Tuning a minibinder against a MarR-type protein

The target is an HTH marR-type domain-containing protein from Velamenicoccus archaeovorus, possibly a single domain of it. Its site combines a helical face, a nearby group of hydrophobic side chains and a serine-rich loop.

Target sequence: MFERPYYLKLSELLQRLMRSLHVHTKRYFLSQKISFLEFQILNFLSSGKPSEMNKIKKELSVSGAFATNLVDRLVERKLVVRHRTEKDRRKVTVALTDKGRYYLAKLEKHRKRFLETLVNGLKEKDKKIMERGISILVDSLESMGSSHV

Starting binder, 73 residues: DDDDLEELARALFELSDRIMAKVDPDDEDAVEAAKSFRRMAERYYEAVKNGGDPDELARLLEKLFAYYYFFPP

Backbone model:
Amino acid sequence: MFERPYYLKLSELLQRLMRSLHVHTKRYFLSQKISFLEFQILNFLSSGKPSEMNKIKKELSVSGAFATNLVDRLVERKLVVRHRTEKDRRKVTVALTDKGRYYLAKLEKHRKRFLETLVNGLKEKDKKIMERGISILVDSLESMGSSHV
Amino acid sequence: DDDDLEELARALFELSDRIMAKVDPDDEDAVEAAKSFRRMAERYYEAVKNGGDPDELARLLEKLFAYYYFFPP
Repeated sequence: MFERPYYLKLSELLQRLMRSLHVHTKRYFLSQKISFLEFQILNFLSSGKPSEMNKIKKELSVSGAFATNLVDRLVERKLVVRHRTEKDRRKVTVALTDKGRYYLAKLEKHRKRFLETLVNGLKEKDKKIMERGISILVDSLESMGSSHV
Repeated sequence: DDDDLEELARALFELSDRIMAKVDPDDEDAVEAAKSFRRMAERYYEAVKNGGDPDELARLLEKLFAYYYFFPP
């Protein structure tokens, strides 16, 4: 029996995993009528601090016109709000509304339910094997880059 | 090591090209997200090359991963 090199097996499994996760996430975002970039704005604002349009543009690495378009769509859905200060009306800040915070919480709740469904029906033994395998991979990846605080 | 960083940068730019080739040109948000991935990859390379802050590098990597997650090859 001819066995493939482990590197090829790992590469194939990782590609299949990423594609499966992407399909699931994309389907959910479509059902919620939110684009990836709109989600990134909501996520950036989740710190609770109002942000100037300039910071949003930089965070997303998009054109100023496109950042404005994205924010306009989120304001229309009442997920974010614009505020102009009395001192400098050219200074526009953007912040999450209560509806925007609830919307983000709903997206996070979906991720949690997805994980619960994924592991539902697995034997406790298989959950431990999966946890250990993923932990080893994550630890290896993190050791290649200094990403911790 | 600079050789590892140059290789990573080259890989990110190649990935950017593949992502751009696969996006639906009629999906304006997806097209801009693909362009954003390229810009983010360029920022990552410049930050690494200039001895960038580890926290900023970590944030840029996290963003690049999130973008890749939505645009697998």

The binder's second helix lies along the target's Leu37 and Ser61–Ser63 loop, while its third helix and tail reach the target's Phe36 and the face from Met18 to Phe29. All structures and binding effects described here are computed, not measured. Each mutant is built on the current lead, initially the starting binder, and compared with it.

E28I/D29F ranks far lower. Binder Asp29 had hydrogen-bonded to target Ser35 and formed a salt bridge with target Arg73, neither of which a phenylalanine side chain can do. Binder Glu28 only grazed target Phe66. Losing the acid at 29 is a plausible cause, but the mutant cannot be placed reliably on the target.

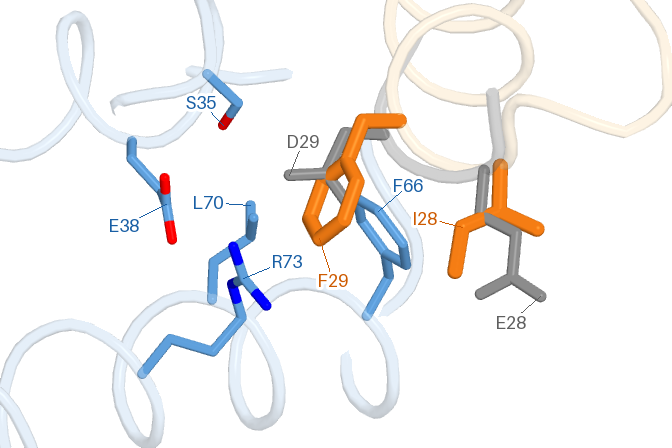
D29F and E28I near target Ser35, Phe66 and Arg73, with old side chains gray, new ones orange and target residues blue. The close-ups each come from a single predicted structure, whose polar contacts are dashed; the text goes by what most predictions agree on, which may be fewer bonds.

With E32D/A66L/Y69H, predicted affinity decreases sharply. Binder Glu32 had lain against target Leu37, Val62 and Phe66 and hydrogen-bonded to the Ser63 backbone, which the shorter aspartate may not reach. Histidine offers less hydrophobic surface than binder Tyr69 gave target Met18, Leu21 and Thr25, and leucine adds bulk near target Phe36. No dependable model of the complex emerges to separate these possibilities.

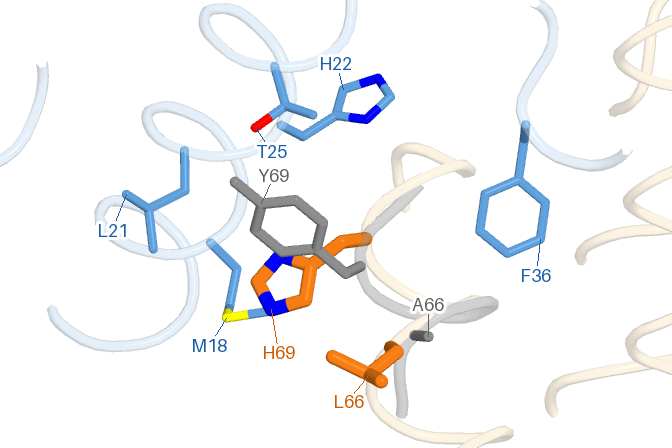
Y69H and A66L laid onto the earlier pose, near target Met18, Leu21, Thr25 and Phe36.

A33F/M40Y is predicted to diminish binding greatly. Binder Ala33 had rested against target Leu37, and binder Met40 against target Leu60 and Ser61. Rigid aromatic rings may crowd these spots, although the mutant's placement is too uncertain to show it.

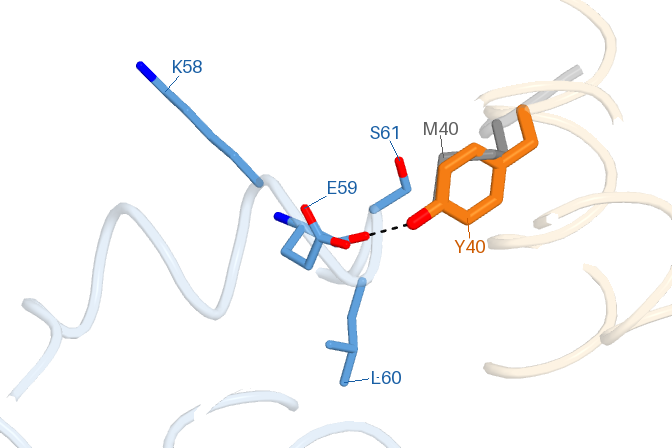
M40Y beside target Lys58, Glu59, Leu60 and Ser61.

R43L/Y67L ranks lower. Binder Arg43 had hydrogen-bonded to target Ser61 and the Lys58 backbone. Binder Tyr67 had covered target Phe36 and Leu37 while bonding to the Leu60 backbone. Leucine side chains cannot make those bonds, a likely cost, and the binding geometry becomes uncertain.

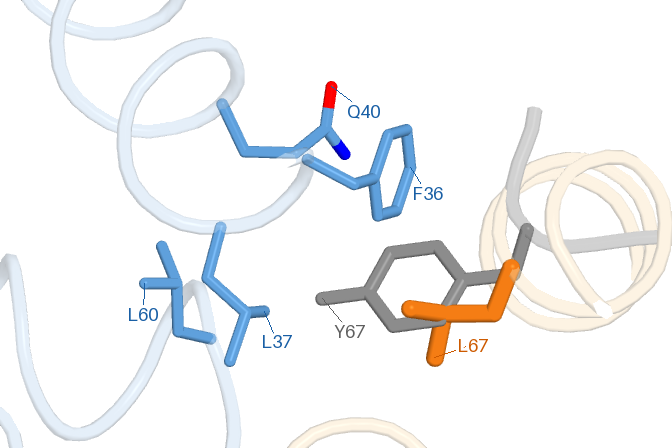
Y67L among target Phe36, Leu37, Gln40 and Leu60.

Predicted affinity decreases steeply for E28T/S36D, again without a trustworthy complex. Binder position 28 was peripheral, but binder Ser36 had touched target Ser61 and hydrogen-bonded to the Leu60 backbone. Aspartate would bring a charge close to backbone carbonyls, which probably makes a poor match.

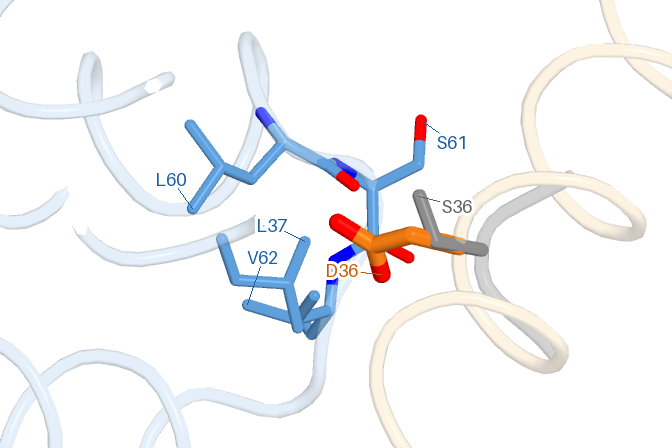
S36D laid onto the earlier pose, near target Leu37, Leu60, Ser61 and Val62.

S36A/R59H ranks higher and becomes the current lead. Binder Ala36 gives up serine's hydrogen bond but still meets target Ser61, so small size may matter more here than the hydroxyl. Binder His59 bonds to target Glu59, whereas the arginine had no lasting contact. Either substitution could supply the gain.

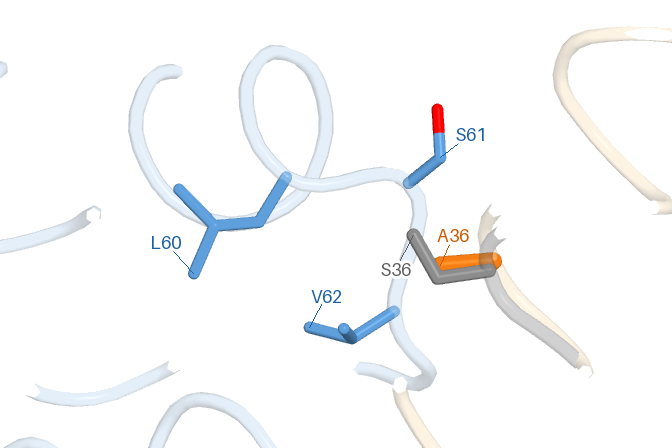
S36A next to target Leu60, Ser61 and Val62.

Y67Q/F70M is predicted to diminish binding severely. Binder Met70 keeps phenylalanine's contacts with target Thr25, Phe29 and Phe36. Binder Gln67, however, retains only target Phe36, losing Leu37, Gln40 and the bond to the Leu60 backbone. Hydrogen bonds from binder His59 and Tyr69 also disappear. The contacts point toward the loss of Tyr67, without isolating it.

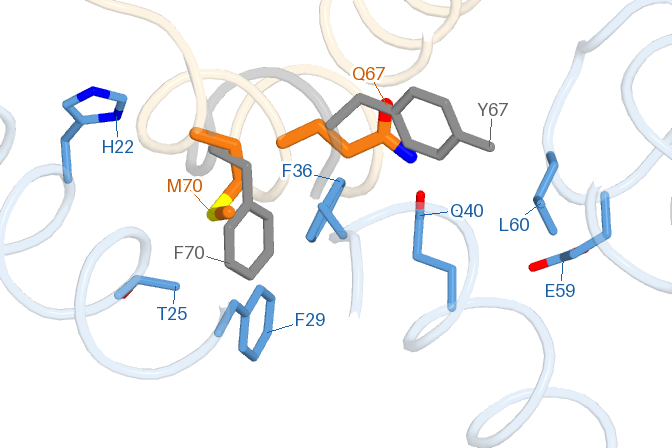
F70M and Y67Q with target Thr25, Phe29, Phe36, Gln40 and Leu60.

For E28P/Y69F, predicted affinity increases, and both substitutions are carried forward. Binder Pro28 only brushes target Phe66, as glutamate did. Binder Phe69 stays against target Met18 but loses tyrosine's contacts with Leu21 and Thr25, including the hydrogen bond. The contacts do not explain this gain. Proline can stabilize the start of a helix, but that is conjecture here.

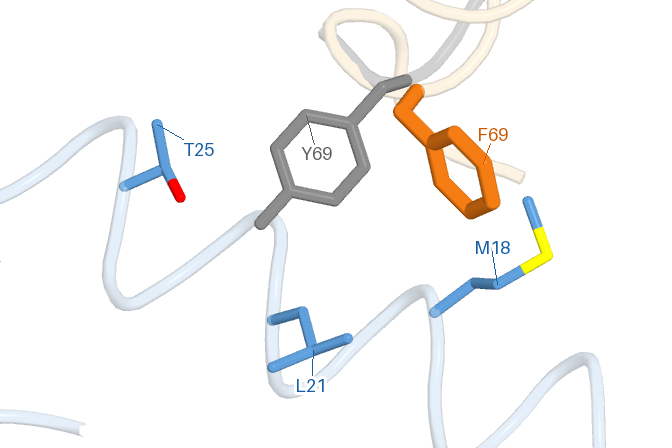
Y69F facing target Met18, Leu21 and Thr25.

A11E/A33I/F70W is predicted to boost binding and takes over as the current lead. Binder Ile33 reaches target Phe36 as well as Leu37. Binder Trp70 spreads across target Thr25, Lys26, Phe29 and Phe36, where Phe70 in the preceding lead met Phe36 and bonded through its backbone to His22. Binder Phe69 gains target His22 and Thr25, while position 11 remains off the interface. Fuller hydrophobic coverage probably helps, though the credit cannot be divided.

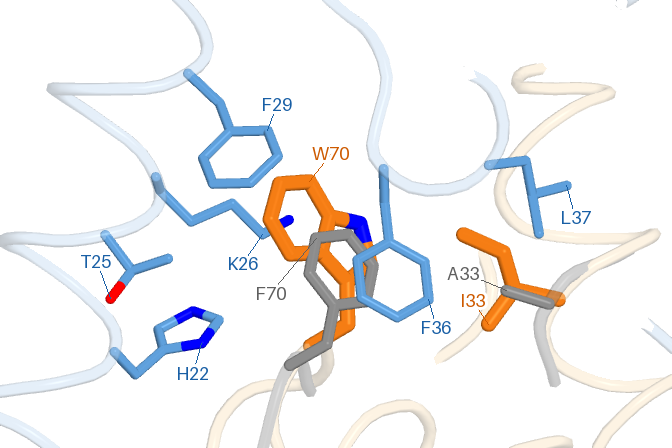
F70W and A33I against target Thr25, Lys26, Phe29, Phe36 and Leu37.

A36F/A66I ranks much lower and yields no credible bound arrangement. Binder Ala36 had sat against target Ser61, and binder Ala66 just reached target Phe36. Both replacements are much larger and may hold the surfaces apart.

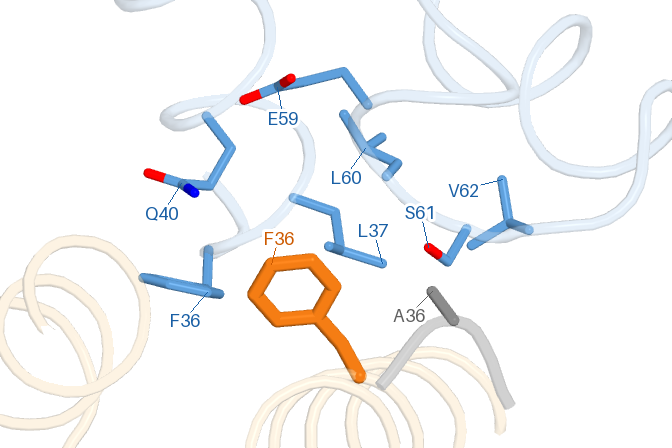
A36F near target Leu37, Gln40, Leu60, Ser61 and Val62.

D26S/D29E leaves predicted affinity essentially unchanged, so the current lead stays. Binder position 26 has no persistent target contact either way. Binder Glu29 preserves aspartate's links to target Ser35, Phe66 and Arg73 and adds Leu37, which binder Glu32 loses. Either acid seems to serve.

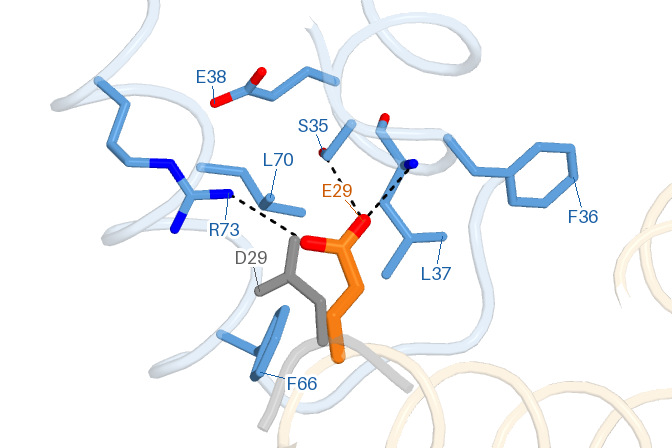
D29E with target Ser35, Leu37, Phe66 and Arg73.

M40S/A66L brings a large decrease in predicted affinity. Binder Ser40 replaces methionine's nonpolar contact with target Ser61 by a hydrogen bond, and binder Leu66 skims target Gln40 instead of Phe36. The binder shifts, losing the bond from its Asp29 to target Ser35 and the contacts of its Lys63 and Tyr67 with target Gln40. Bulk at 66 may be responsible, although it is never tested alone.

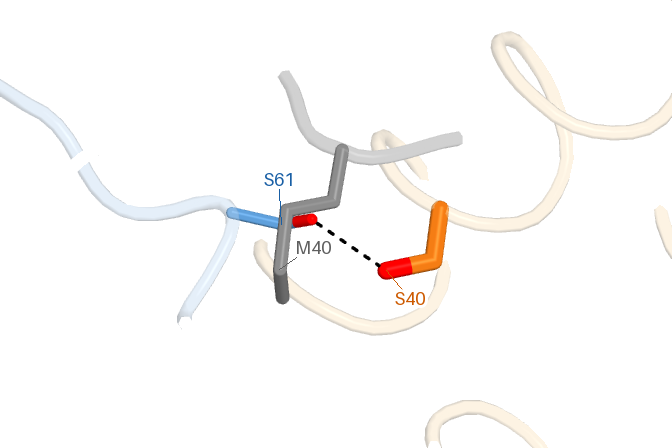
M40S beside target Ser61.

D29E/L57R/P72M ranks lower. Binder Glu29 behaves as before. Binder Met72 trades proline's contact with target His22 for a backbone hydrogen bond and reaches target Met18, while binder Phe69 loses target Thr25 and binder Pro73 loses Met18. Binder Arg57 faintly contacts target His148 and Val149, where leucine had no steady partner. Disturbed packing near the tail or the new charge could account for the drop.

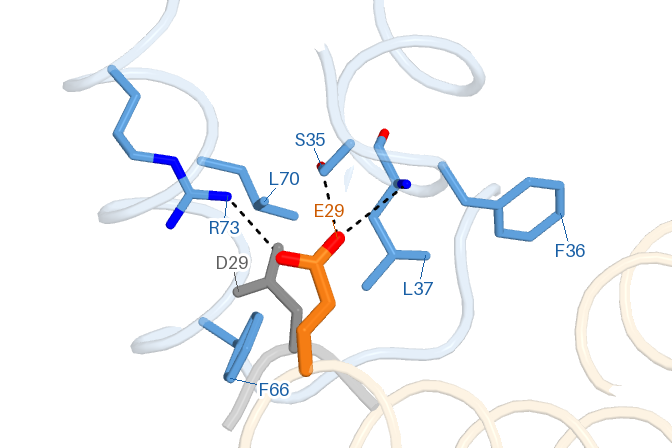
D29E near target Ser35, Phe36, Leu37 and Arg73.

H59Y/F71L is predicted to diminish binding substantially. Binder Tyr59 still hydrogen-bonds to target Glu59 but lacks histidine's close packing, and binder Leu71 grazes target His22 as phenylalanine did. Elsewhere, binder Asp29 loses target Ser35 and Phe66, and binder Arg43 loses its bond to the target's Lys58 backbone, suggesting a wider loosening.

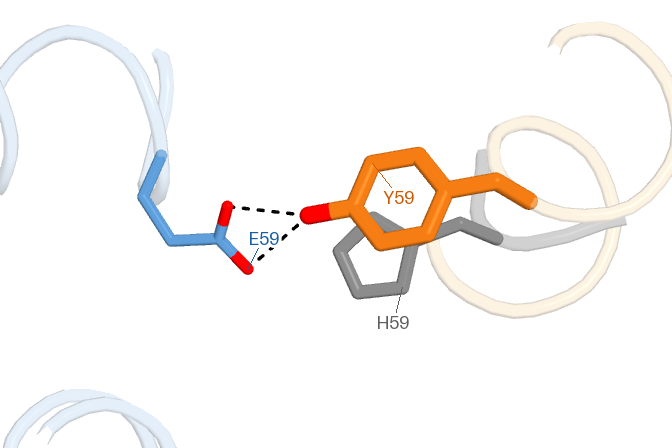
H59Y facing target Glu59.

F71L/P72M ranks about level with the current lead and is not kept. Binder Leu71 gives up a marginal contact with target His22, while binder Met72 extends beyond His22 to target Met18 and Arg19. Lost contacts at binder Asp29, Glu32 and Phe69 may offset that gain. Since F71L is tolerated here, H59Y becomes the likelier cause of the preceding drop.

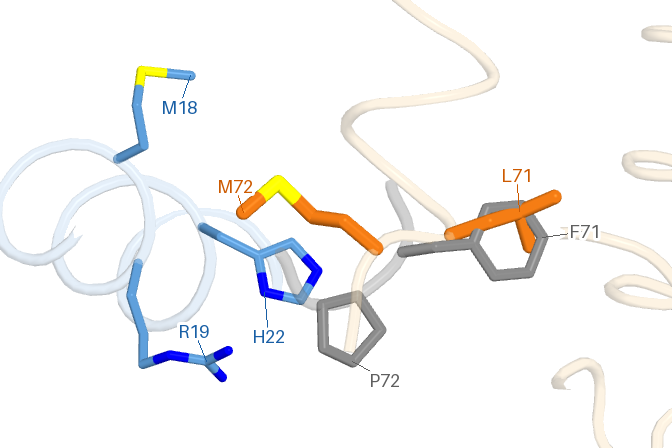
P72M and F71L near target Met18, Arg19 and His22.

With E32I/R43K/F71A, predicted affinity decreases markedly, and the complex cannot be modelled with confidence. Isoleucine cannot reproduce the bond from binder Glu32 to the target's Ser63 backbone. Lysine keeps the charge of binder Arg43 but may not bridge target Lys58 and Ser61. Binder Phe71 had little target contact to lose.

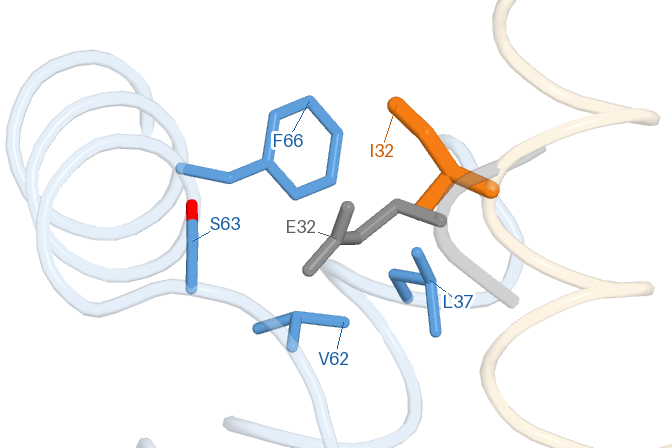
E32I among target Leu37, Val62, Ser63 and Phe66.

The best design overall carries A11E/E28P/A33I/S36A/R59H/Y69F/F70W. It ranks far higher than the start, and its interface is predicted with confidence.

Final sequence: DDDDLEELARELFELSDRIMAKVDPDDPDAVEIAKAFRRMAERYYEAVKNGGDPDELAHLLEKLFAYYFWFPP

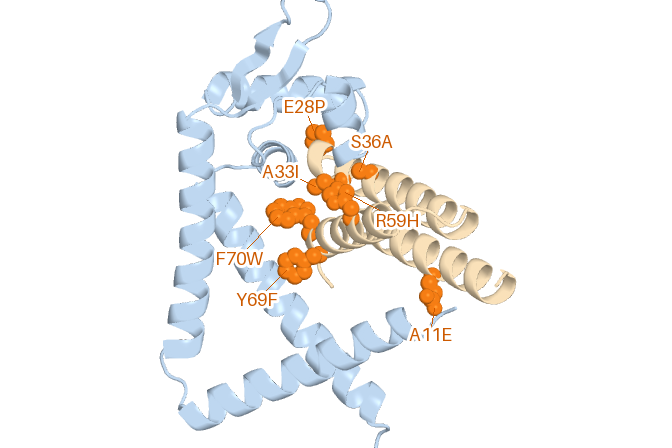
The final complex, with the target pale blue, the binder pale orange and side chains that differ from the start as orange spheres.

Because substitutions arrive in groups, the preferences at individual positions remain inferences. The predictions favor hydrophobic coverage of the target's Met18–Phe29 face, Phe36 and Leu37, supplied by binder Ile33, Tyr67, Phe69 and Trp70. Around that patch they favor polar anchors on the binder: an acid at 29 for target Ser35 and Arg73, Glu32 for the Ser63 backbone, Arg43 for Lys58 and Ser61, His59 and Lys63 for Glu59, and the Tyr67 hydroxyl for the Leu60 backbone. Binder positions 36 and 66 appear best kept as alanine and 40 as methionine, while 71 and 72 tolerate some change. The predictions disfavor aromatic rings at binder positions 29, 33, 36 and 40, tyrosine at 59, an acid at 36, added bulk at 66, and replacing Glu32, Arg43 or Tyr67.